# Side-chain replacements in a minibinder against a bacterial diguanylate cyclase

The target was a bacterial diguanylate cyclase, possibly only part of the full protein: MMTANEGIPVVLIVDDVPTNIKVLANALRHEYRVKVASRGEDALRGARLEPQPDLILLDVMMPEMDGYEVCRRLKSDPVTEFIPVIFITARDTDEDQELGFNLGCVDYITKPFSLPIAKARIRTHLRLKRQTDALERLSHIDQLTGLANRRQLVTTFGMEFKRAAREGLPLSVLIVDIDHFKDYNDHYGHGAGDVCLCQVALSLMKSLSRPGDLVTRYGGEEFVVLLPATNRADAYALGERLRENILQLNIPHAFSSSAPVVSVSIGGTTADTLIDADSPESLLERADKMLYRAKEMGRNRTVFTTT

The starting design was a minibinder of 71 residues: SLFAIARIFLQKFEEAKRKHGGNLIKALREHIEQLRDIRDNSRNPFEREVANIVYRDSQEALREAEERARR

The predicted pose of the binder on its target:
Amino acid sequence: MMTANEGIPVVLIVDDVPTNIKVLANALRHEYRVKVASRGEDALRGARLEPQPDLILLDVMMPEMDGYEVCRRLKSDPVTEFIPVIFITARDTDEDQELGFNLGCVDYITKPFSLPIAKARIRTHLRLKRQTDALERLSHIDQLTGLANRRQLVTTFGMEFKRAAREGLPLSVLIVDIDHFKDYNDHYGHGAGDVCLCQVALSLMKSLSRPGDLVTRYGGEEFVVLLPATNRADAYALGERLRENILQLNIPHAFSSSAPVVSVSIGGTTADTLIDADSPESLLERADKMLYRAKEMGRNRTVFTTT
Amino acid sequence: SLFAIARIFLQKFEEAKRKHGGNLIKALREHIEQLRDIRDNSRNPFEREVANIVYRDSQEALREAEERARR
């Protein structure tokens, strides 16, 4: 039964002035579970620790690490980037507000503030977050490419990791990145870039024949391929097949220094036997290092870990 | 995105507040009427959804502000 996001919402209040924290916490604790932080470092830690906040109220003016820097760091961290941030600030110019929105906040509340207005803003953004999370959870598909999305990868990787560890089976991971894709967009336009992404996605999907294999769009031009029960040799051969099939799409790329057509670079790793130090994150990190090496060697190639 | 639509509506509230010299009750009444119109008449279903959410929360804020003014 799906009951996620129906618990009592958690609100993190970040302000270096204790009386400000007390006022907000007293107003909110009747509806929400309240967490508090008086410094930027504590806010970052509190945003990661369970129970994670569903919303952060963030004062801008704080010593050492101000609210703008806190927000920037929250939005750069995959664990916290989707937590809505509302700034609380005495600064109300259009330029100050635009800065906050460019950093990724969803709203601001100008000091001195009215508690009825603050509570309404908090309710609104908590409801919007719930709706957004529900839509994302019900959709396991990337809207542009039709591949599984990042959420599906996280779930499936965790399951397959545990299965491989329990059964003593190898687990392989590939990261596929389109070579010179920024240059492609810059010269052909983002519309052509989107078409290119869809063509690459379709080629990757068609190149996988096993029902347990998963292709996901992990980022803008990055795809992750999860290969359960697949040893290094077979995973490398698949990586080369994926790369060659994309070359054979013959999508012109006049602005690539690696090939006359769109190509990909692939980094891969295989855990033949998972050990206690392994994790889905460590496998992705190893594959990413190999991807970087593939790009250093001239792109349009597959590189695997040697272990 | 739903957050971008909400941003526009909430900025319109701040404009209403400035128009009424910071009078929250007058600003909320004006904003609620604007939101009702959008909720009922917009051809964009995301706009209608966000307007309904902001409308309901603004009504609660108005009731609370009116109670505080009577005390």
């Amino acid at each position: 039964m799906m009951t996620a996001n129906e618990g009592i919402p958690v609100v993190l209040i970040v302000d270096d002035v204790p009386t400000n924290i007390k006022v907000l916490a007293n107003a909110l604790r009747h509806e929400y579970r309240v967490k508090v932080a008086s410094r930027g470092e504590d806010a970052l830690r509190g945003a990661r620790l369970e129970p994670q906040p569903d919303l952060i109220l963030l004062d801008v003016m704080m010593p050492e690490m101000d609210g703008y820097e806190v927000c920037r760091r929250l939005k750069s961290d995959p664990v916290t980037e989707f937590i809505p941030v509302i700034f609380i600030t005495a600064r109300d110019t259009d330029e100050d507000q635009e800065l906050g929105f460019n950093l990724g906040c969803v709203d601001y509340i100008t000091k001195p503030f009215s508690l009825p207005i603050a509570k309404a803003r908090i309710r609104t953004h908590l409801r919007l977050k719930r709706q957004t999370d529900a839509l994302e959870r019900l959709s396991h598909i990337d809207q542009l490419t039709g591949l599984a999305n990042r959420r599906q990868l996280v779930t499936t990787f965790g399951m397959e990791f545990k299965r491989a560890a329990r059964e003593g089976l190898p687990l392989s991971v590939l990261i596929v990145d389109i070579d010179h894709f920024k240059d492609y967009n810059d010269h052909y336009g983002h519309g052509a870039g989107d078409v290119c992404l869809c063509q690459v996605a379709l080629s990757l999907m068609k190149s996988l024949s096993r029902p347990g294999d998963l292709v996901t769009r992990y980022g803008g031009e990055e795809f992750v391929v999860l290969l359960p029960a697949t040893n290094r040799a077979d995973a490398y051969a698949l990586g080369e097949r994926l790369r060659e099939n994309i070359l054979q799409l013959n999508i012109p790329h006049a602005f690539s220094s690696s090939a006359p057509v769109v190509s990909v670079s692939i980094g891969g790793t295989t855990a033949d036997t998972l050990i206690d130090a392994d994790s889905p994150e460590s496998l992705l990190e190893r594959a990413d290092k190999m991807l970087y090496r593939a790009k250093e060697m001239g792109r349009n190639r597959t590189v695997f870990t040697t272990t | 995105s739903l957050f971008a639509i909400a941003r526009i509506f909430l900025q319109k509230f701040e404009e209403a507040k400035r128009k009424h010299g910071g009078n929250l009750i007058k600003a909320l009444r004006e904003h609620i009427e604007q939101l009702r119109d959008i909720r009922d008449n917009s051809r964009n279903p995301f706009e209608r959804e966000v307007a309904n959410i902001v409308y309901r929360d603004s009504q609660e804020a108005l009731r609370e502000a009116e109670e505080r003014a009577r005390r």

The site was mostly helical, centered on the target stretch from P116 to Q131. There, nonpolar residues such as I117, A120 and L128 lay among the basic K119, R121, R123, R127 and K129. Target residues P84, F101 and V106 extended the surface. The binder met it mainly with helices 1 and 3, while helix 2 reached target I117.

Every structure and binding outcome here was computed, not measured. Each variant was built from and compared with the best design so far, called the template.

## F3H

Histidine replaced F3, which sat in binder helix 1 against target P84, V106, L128 and K129. In the presence of F3H, predicted binding appeared essentially unaffected. The variant could not be placed reliably on the target, however, so its contacts were unknown and the tie was weak evidence that one ring could stand in for the other. The starting design remained the template.

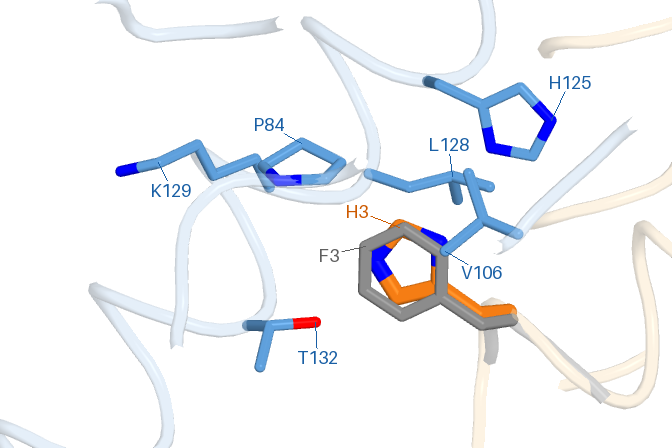
Binder F3H is shown near target P84, V106, L128 and K129, with the old side chain gray, the new one orange and target residues blue. The close-ups each come from a single predicted structure, whose polar contacts are dashed; only those that persist from model to model count as bonds in the text.

## A65L

In binder helix 3, leucine replaced A65, which only grazed target P116. Against the template, A65L was predicted to be far stronger. The leucine rested on target P116 and I117, although binder L24 lost its contact with I117. The longer side chain probably covered a nonpolar patch that a methyl group could hardly reach. A65L was carried forward.

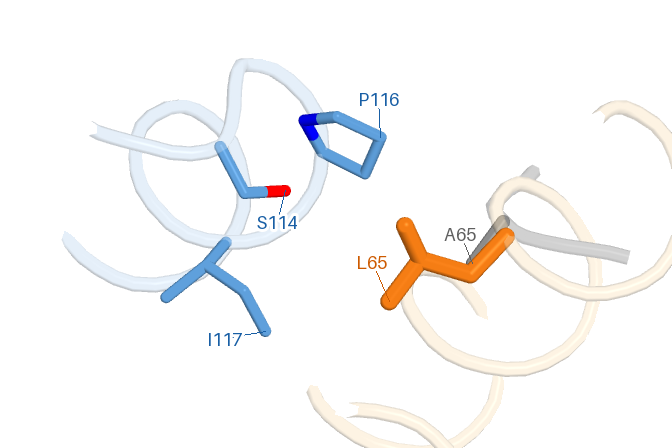
Binder A65L is shown with target S114, P116 and I117.

## D57T

Threonine replaced D57 in binder helix 3. The aspartate lay against target A120 and R123, hydrogen-bonded to the side chain and backbone of T124, and formed a salt bridge with R127. With D57T, modelled binding was about the same.

Threonine kept the packing and a hydrogen bond to target T124, while binder E60 took up the pairing with R127. At target I117, binder L24 regained contact and L65 lost it. The retained hydrogen bond and substitute salt bridge may have offset the missing charge. The template kept D57.

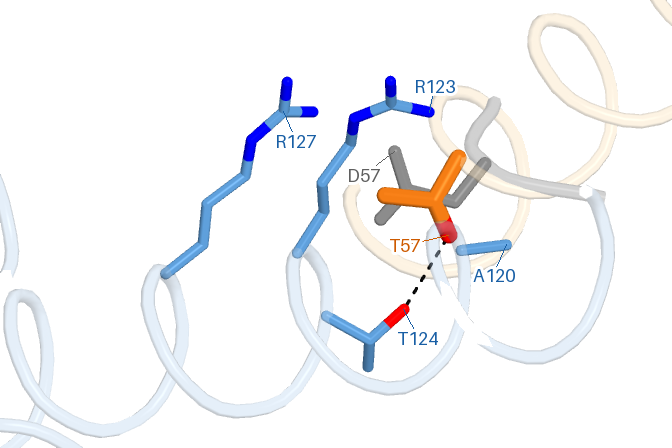
Binder D57T is shown with target A120, R123, T124 and R127.

## D57A

The same aspartate became alanine, removing the carboxylate that engaged target T124 and R127. Applied to the template, D57A yielded a far looser predicted binder, with no dependable model of the complex. Since threonine had been tolerated, a plausible inference was that this position needed polarity or more reach than alanine offered. The replacement was dropped.

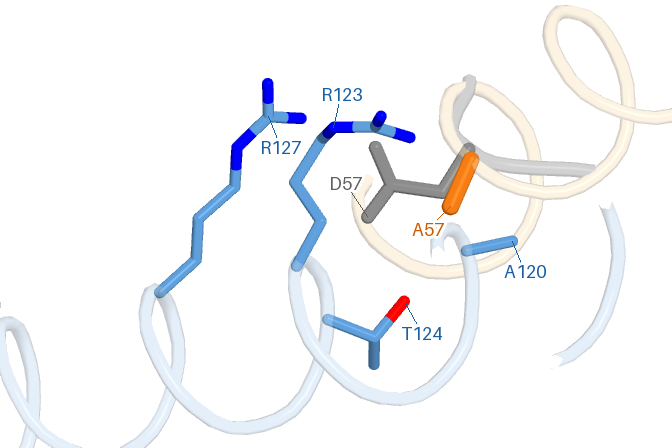
Binder D57A, laid onto the template's pose, is shown with target A120, R123, T124 and R127.

## F3W+F13Y

Both replacements enlarged aromatic residues in binder helix 1, where F3 touched target P84, V106, L128 and K129, and F13 touched I117. With F3W+F13Y present, computed binding appeared diminished.

Tryptophan kept the old contacts except target P84, and tyrosine only brushed I117 and R121. The larger indole may have fitted its patch less well, but this variant could not separate the two effects. The template was unchanged.

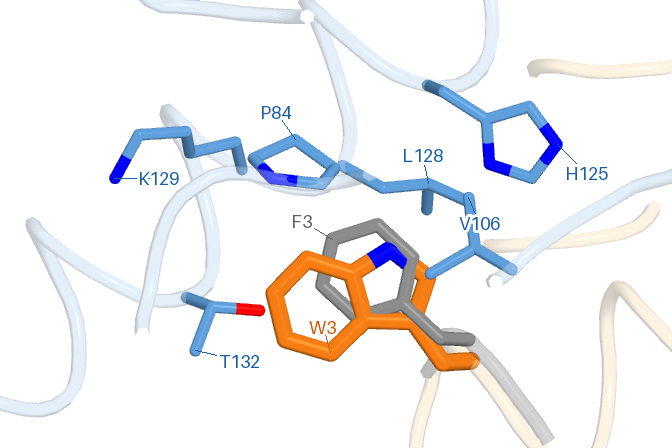
Binder F3W is shown with target P84, V106, L128 and K129.

## R7W

Tryptophan replaced R7 of binder helix 1, which in this template leaned on target F101. R7W and the template were predicted to be roughly equivalent. The indole spread across target Q97, F101, C105, V106, D107 and Y108, so a wider footprint did not by itself bring an advantage. The added packing may simply have balanced the loss of a charged group. R7 stayed.

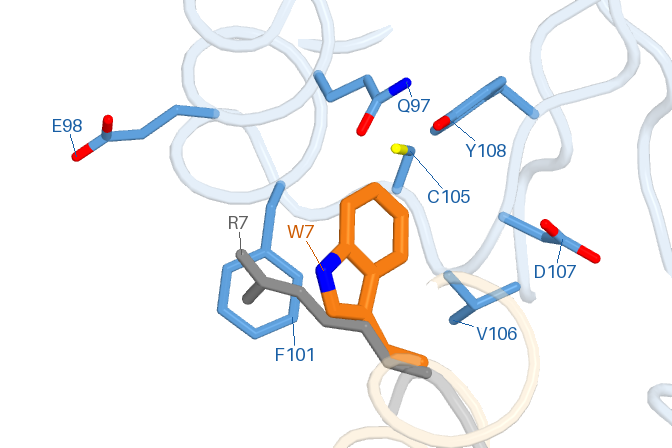
Binder R7W is shown with target Q97, E98, F101 and C105 through Y108.

## L2P+E64D

Proline replaced L2, which touched target L128 from binder helix 1. Aspartate replaced E64 in helix 3, which lay on target P116 and formed a salt bridge with K119. With L2P+E64D, predicted binding suffered badly.

Proline made only glancing contact with target L128 and T132. Aspartate, one methylene shorter than glutamate, still reached P116 but lost the salt bridge. Either loss could have mattered, as could the lower helix propensity of the new residues. Neither was kept.

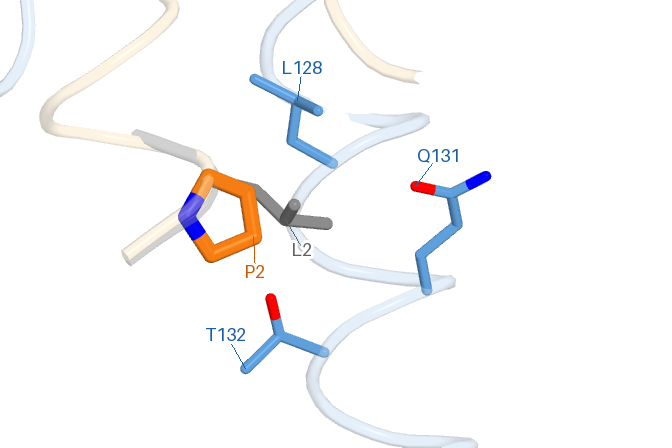
Binder L2P is shown with target L128, Q131 and T132.

## V54M

Methionine replaced V54, a residue of binder helix 3 that scarcely reached target T124. V54M yielded a tighter predicted binder and joined the template.

The methionine also scarcely reached T124, and binder A61 lost its contact with target P116, so the contacts did not explain the gain. Methionine generally suits a helix better than beta-branched valine, which made an effect within the binder one possibility.

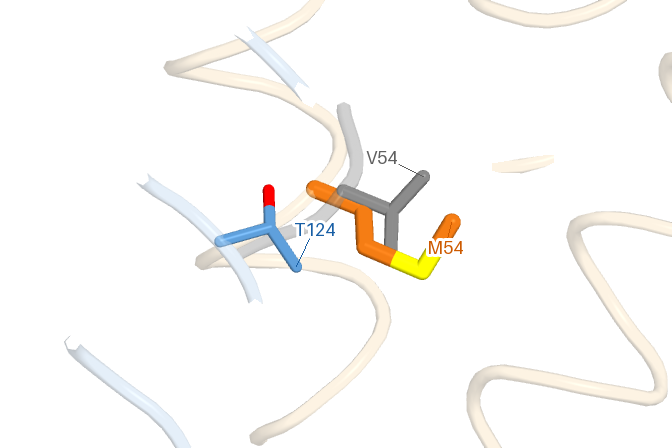
Binder V54M is shown beside target T124.

## F3T

Threonine replaced binder F3, whose ring now nestled among target P84, V106, H125, L128 and K129. In the presence of F3T, modelled binding appeared weaker. Only the contact with V106 survived. A short polar side chain probably could not span this patch as a ring could. The template retained F3.

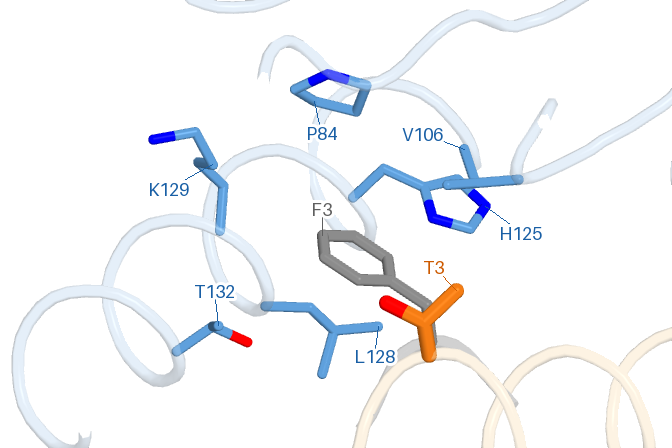
Binder F3T is shown with target P84, V106, H125, L128 and K129.

## E14Q+E49Q

Two binder glutamates became neutral amides. E14 in helix 1 had formed a salt bridge with target R121, and E49 in helix 3 had hydrogen-bonded to Q131. Compared with the template, E14Q+E49Q was predicted to be far weaker.

Binder Q49 kept the hydrogen bond and packed against target Q131, whereas binder Q14 hardly met R121. Elsewhere, binder A61 regained target P116 and F13 left I117. The lost salt bridge was the likeliest cause, though E14Q was never tried alone. The pair was discarded.

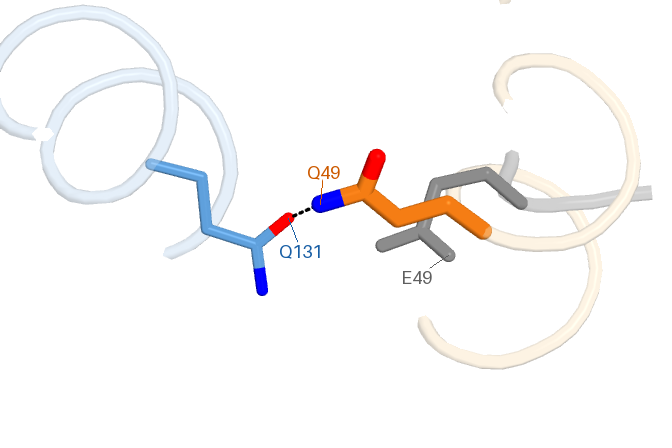
Binder E49Q is shown beside target Q131.

## R7A+L28F

Alanine replaced binder R7, which in this template both touched target F101 and paired with E98. Phenylalanine replaced L28, which met target I117 from binder helix 2. With R7A+L28F, computed binding fell sharply.

Alanine lost the salt bridge and nearly all contact with F101, while binder F28 stayed on I117. Binder L10 gained target D107, F3 lost H125, and L24 came onto I117 as F13 and L65 left it. The truncation may have been costly, but the bulkier F28 could also have disturbed its neighbors. Neither was adopted.

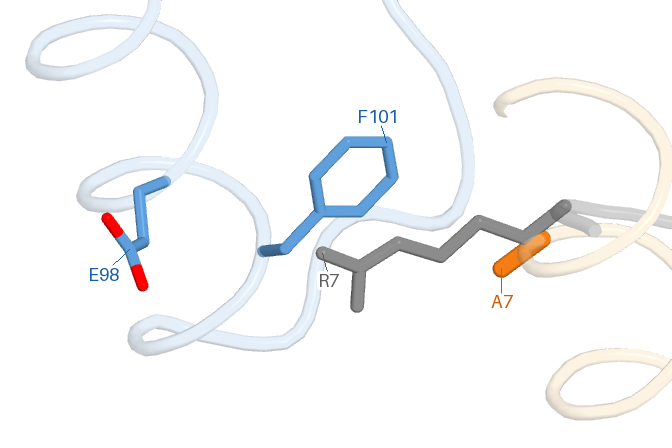
Binder R7A is shown with target E98 and F101.

## R7F

Binder R7, the partner of target E98 and F101, was next changed to phenylalanine alone. R7F yielded a much looser binder in the prediction.

The ring lay on F101 and binder L10 gained target D107, but the salt bridge was gone. Together with the earlier R7W, this suggested that touching F101 was not enough without either arginine's charge or tryptophan's broad packing. The template kept arginine.

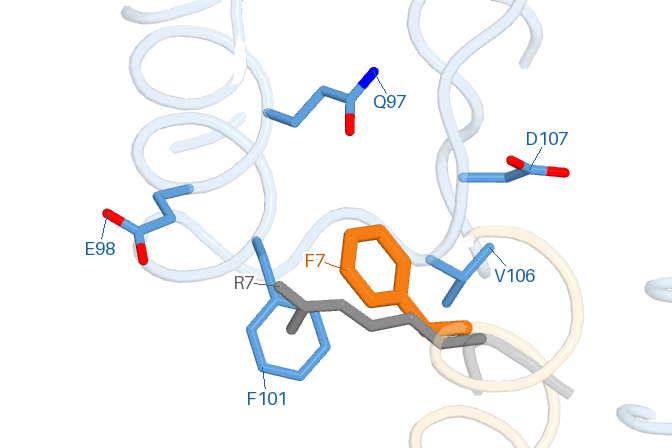
Binder R7F is shown with target Q97, E98, F101, V106 and D107.

## R68E

This replacement reversed the charge of R68, which skimmed target P116 from the end of binder helix 3. With R68E present, predicted binding appeared little changed. Glutamate touched P116 just as lightly, and charge probably mattered little at a peripheral position with no salt bridge to the target. R68 was retained.

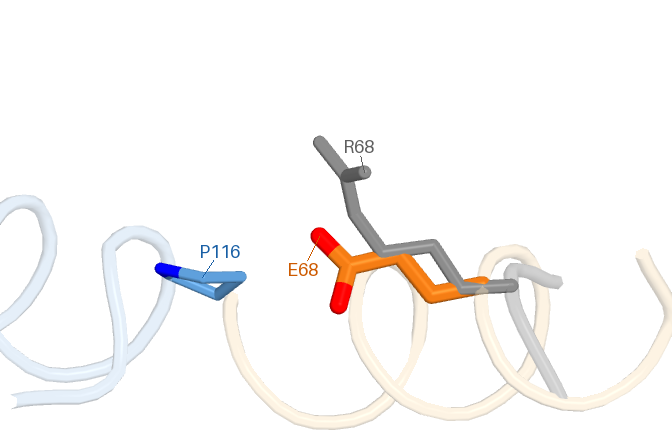
Binder R68E is shown beside target P116.

## F13Y+E49L

Tyrosine replaced binder F13, which rested on target I117, and leucine replaced binder E49, the hydrogen-bond partner of target Q131. Relative to the template, F13Y+E49L was predicted to be stronger, and both replacements were carried forward.

Leucine packed against Q131, while tyrosine only brushed I117 and R121. Binder L24 took over from L28 on target I117, and binder R56 no longer sat close to the like-charged target R127. Nonpolar packing and reduced repulsion may both have helped. F13Y had also appeared in a variant predicted to be weaker, which hinted at a role for E49L, but neither replacement was isolated.

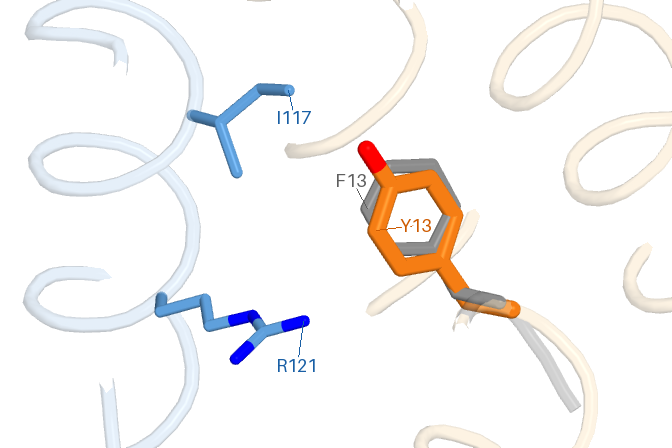
Binder F13Y is shown with target I117 and R121.

## R56E+D57E

Two neighbors in binder helix 3 became glutamate. R56 had no consistent target contact, while D57 touched target A120 and R123, hydrogen-bonded to T124 and paired with R127. With R56E+D57E, predicted binding improved, and the variant became the template.

E56 formed a salt bridge with target R127. E57 gave up the hydrogen bonds to T124 but kept its packing and paired with both R123 and R127. Binder L28 also returned to target I117. More negative charge and longer reach probably suited these arginines, though each replacement's share was unknown.

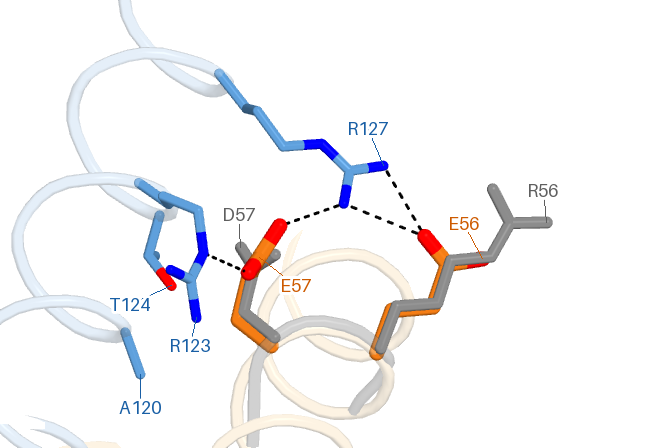
Binder R56E+D57E is shown with target A120, R123, T124 and R127.

## The final design: F13Y+E49L+V54M+R56E+D57E+A65L

The last template was the best design overall: SLFAIARIFLQKYEEAKRKHGGNLIKALREHIEQLRDIRDNSRNPFERLVANIMYEESQEALRELEERARR

It was predicted to bind far better than the starting design, and its interface was modelled with confidence.

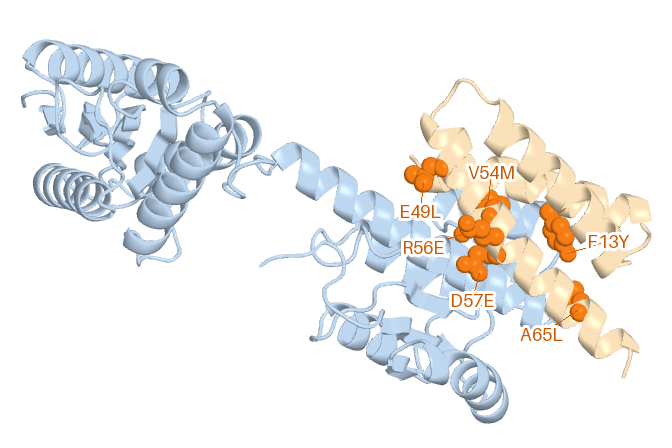
The whole final complex is shown with the target pale blue, the binder pale orange and the side chains that differ from the start as orange spheres.

## What this target wanted from a binder

The predictions favored nonpolar packing at both ends of the site. At one end, binder L65 covered target P116 and I117, the clearest gain from a single replacement, with L28 also on I117. At the other, binder F3 lay between target P84, V106 and L128, while L2, F46, L49 and V50 covered the stretch from target L128 to L135.

Between those patches, they favored acidic side chains long enough to reach the target's basic residues: binder E14 for R121, E64 for K119, E56 for R127, and E57 for R123 and R127. At binder position 7, arginine or tryptophan served beside target F101, while position 68 tolerated either charge.

The predictions argued against threonine at binder position 3, phenylalanine at 7 and alanine at 57. Less certainly, because the evidence came from paired replacements, they also disfavored proline at 2, tryptophan at 3, alanine at 7, a neutral amide at 14 and a shorter acid at 64.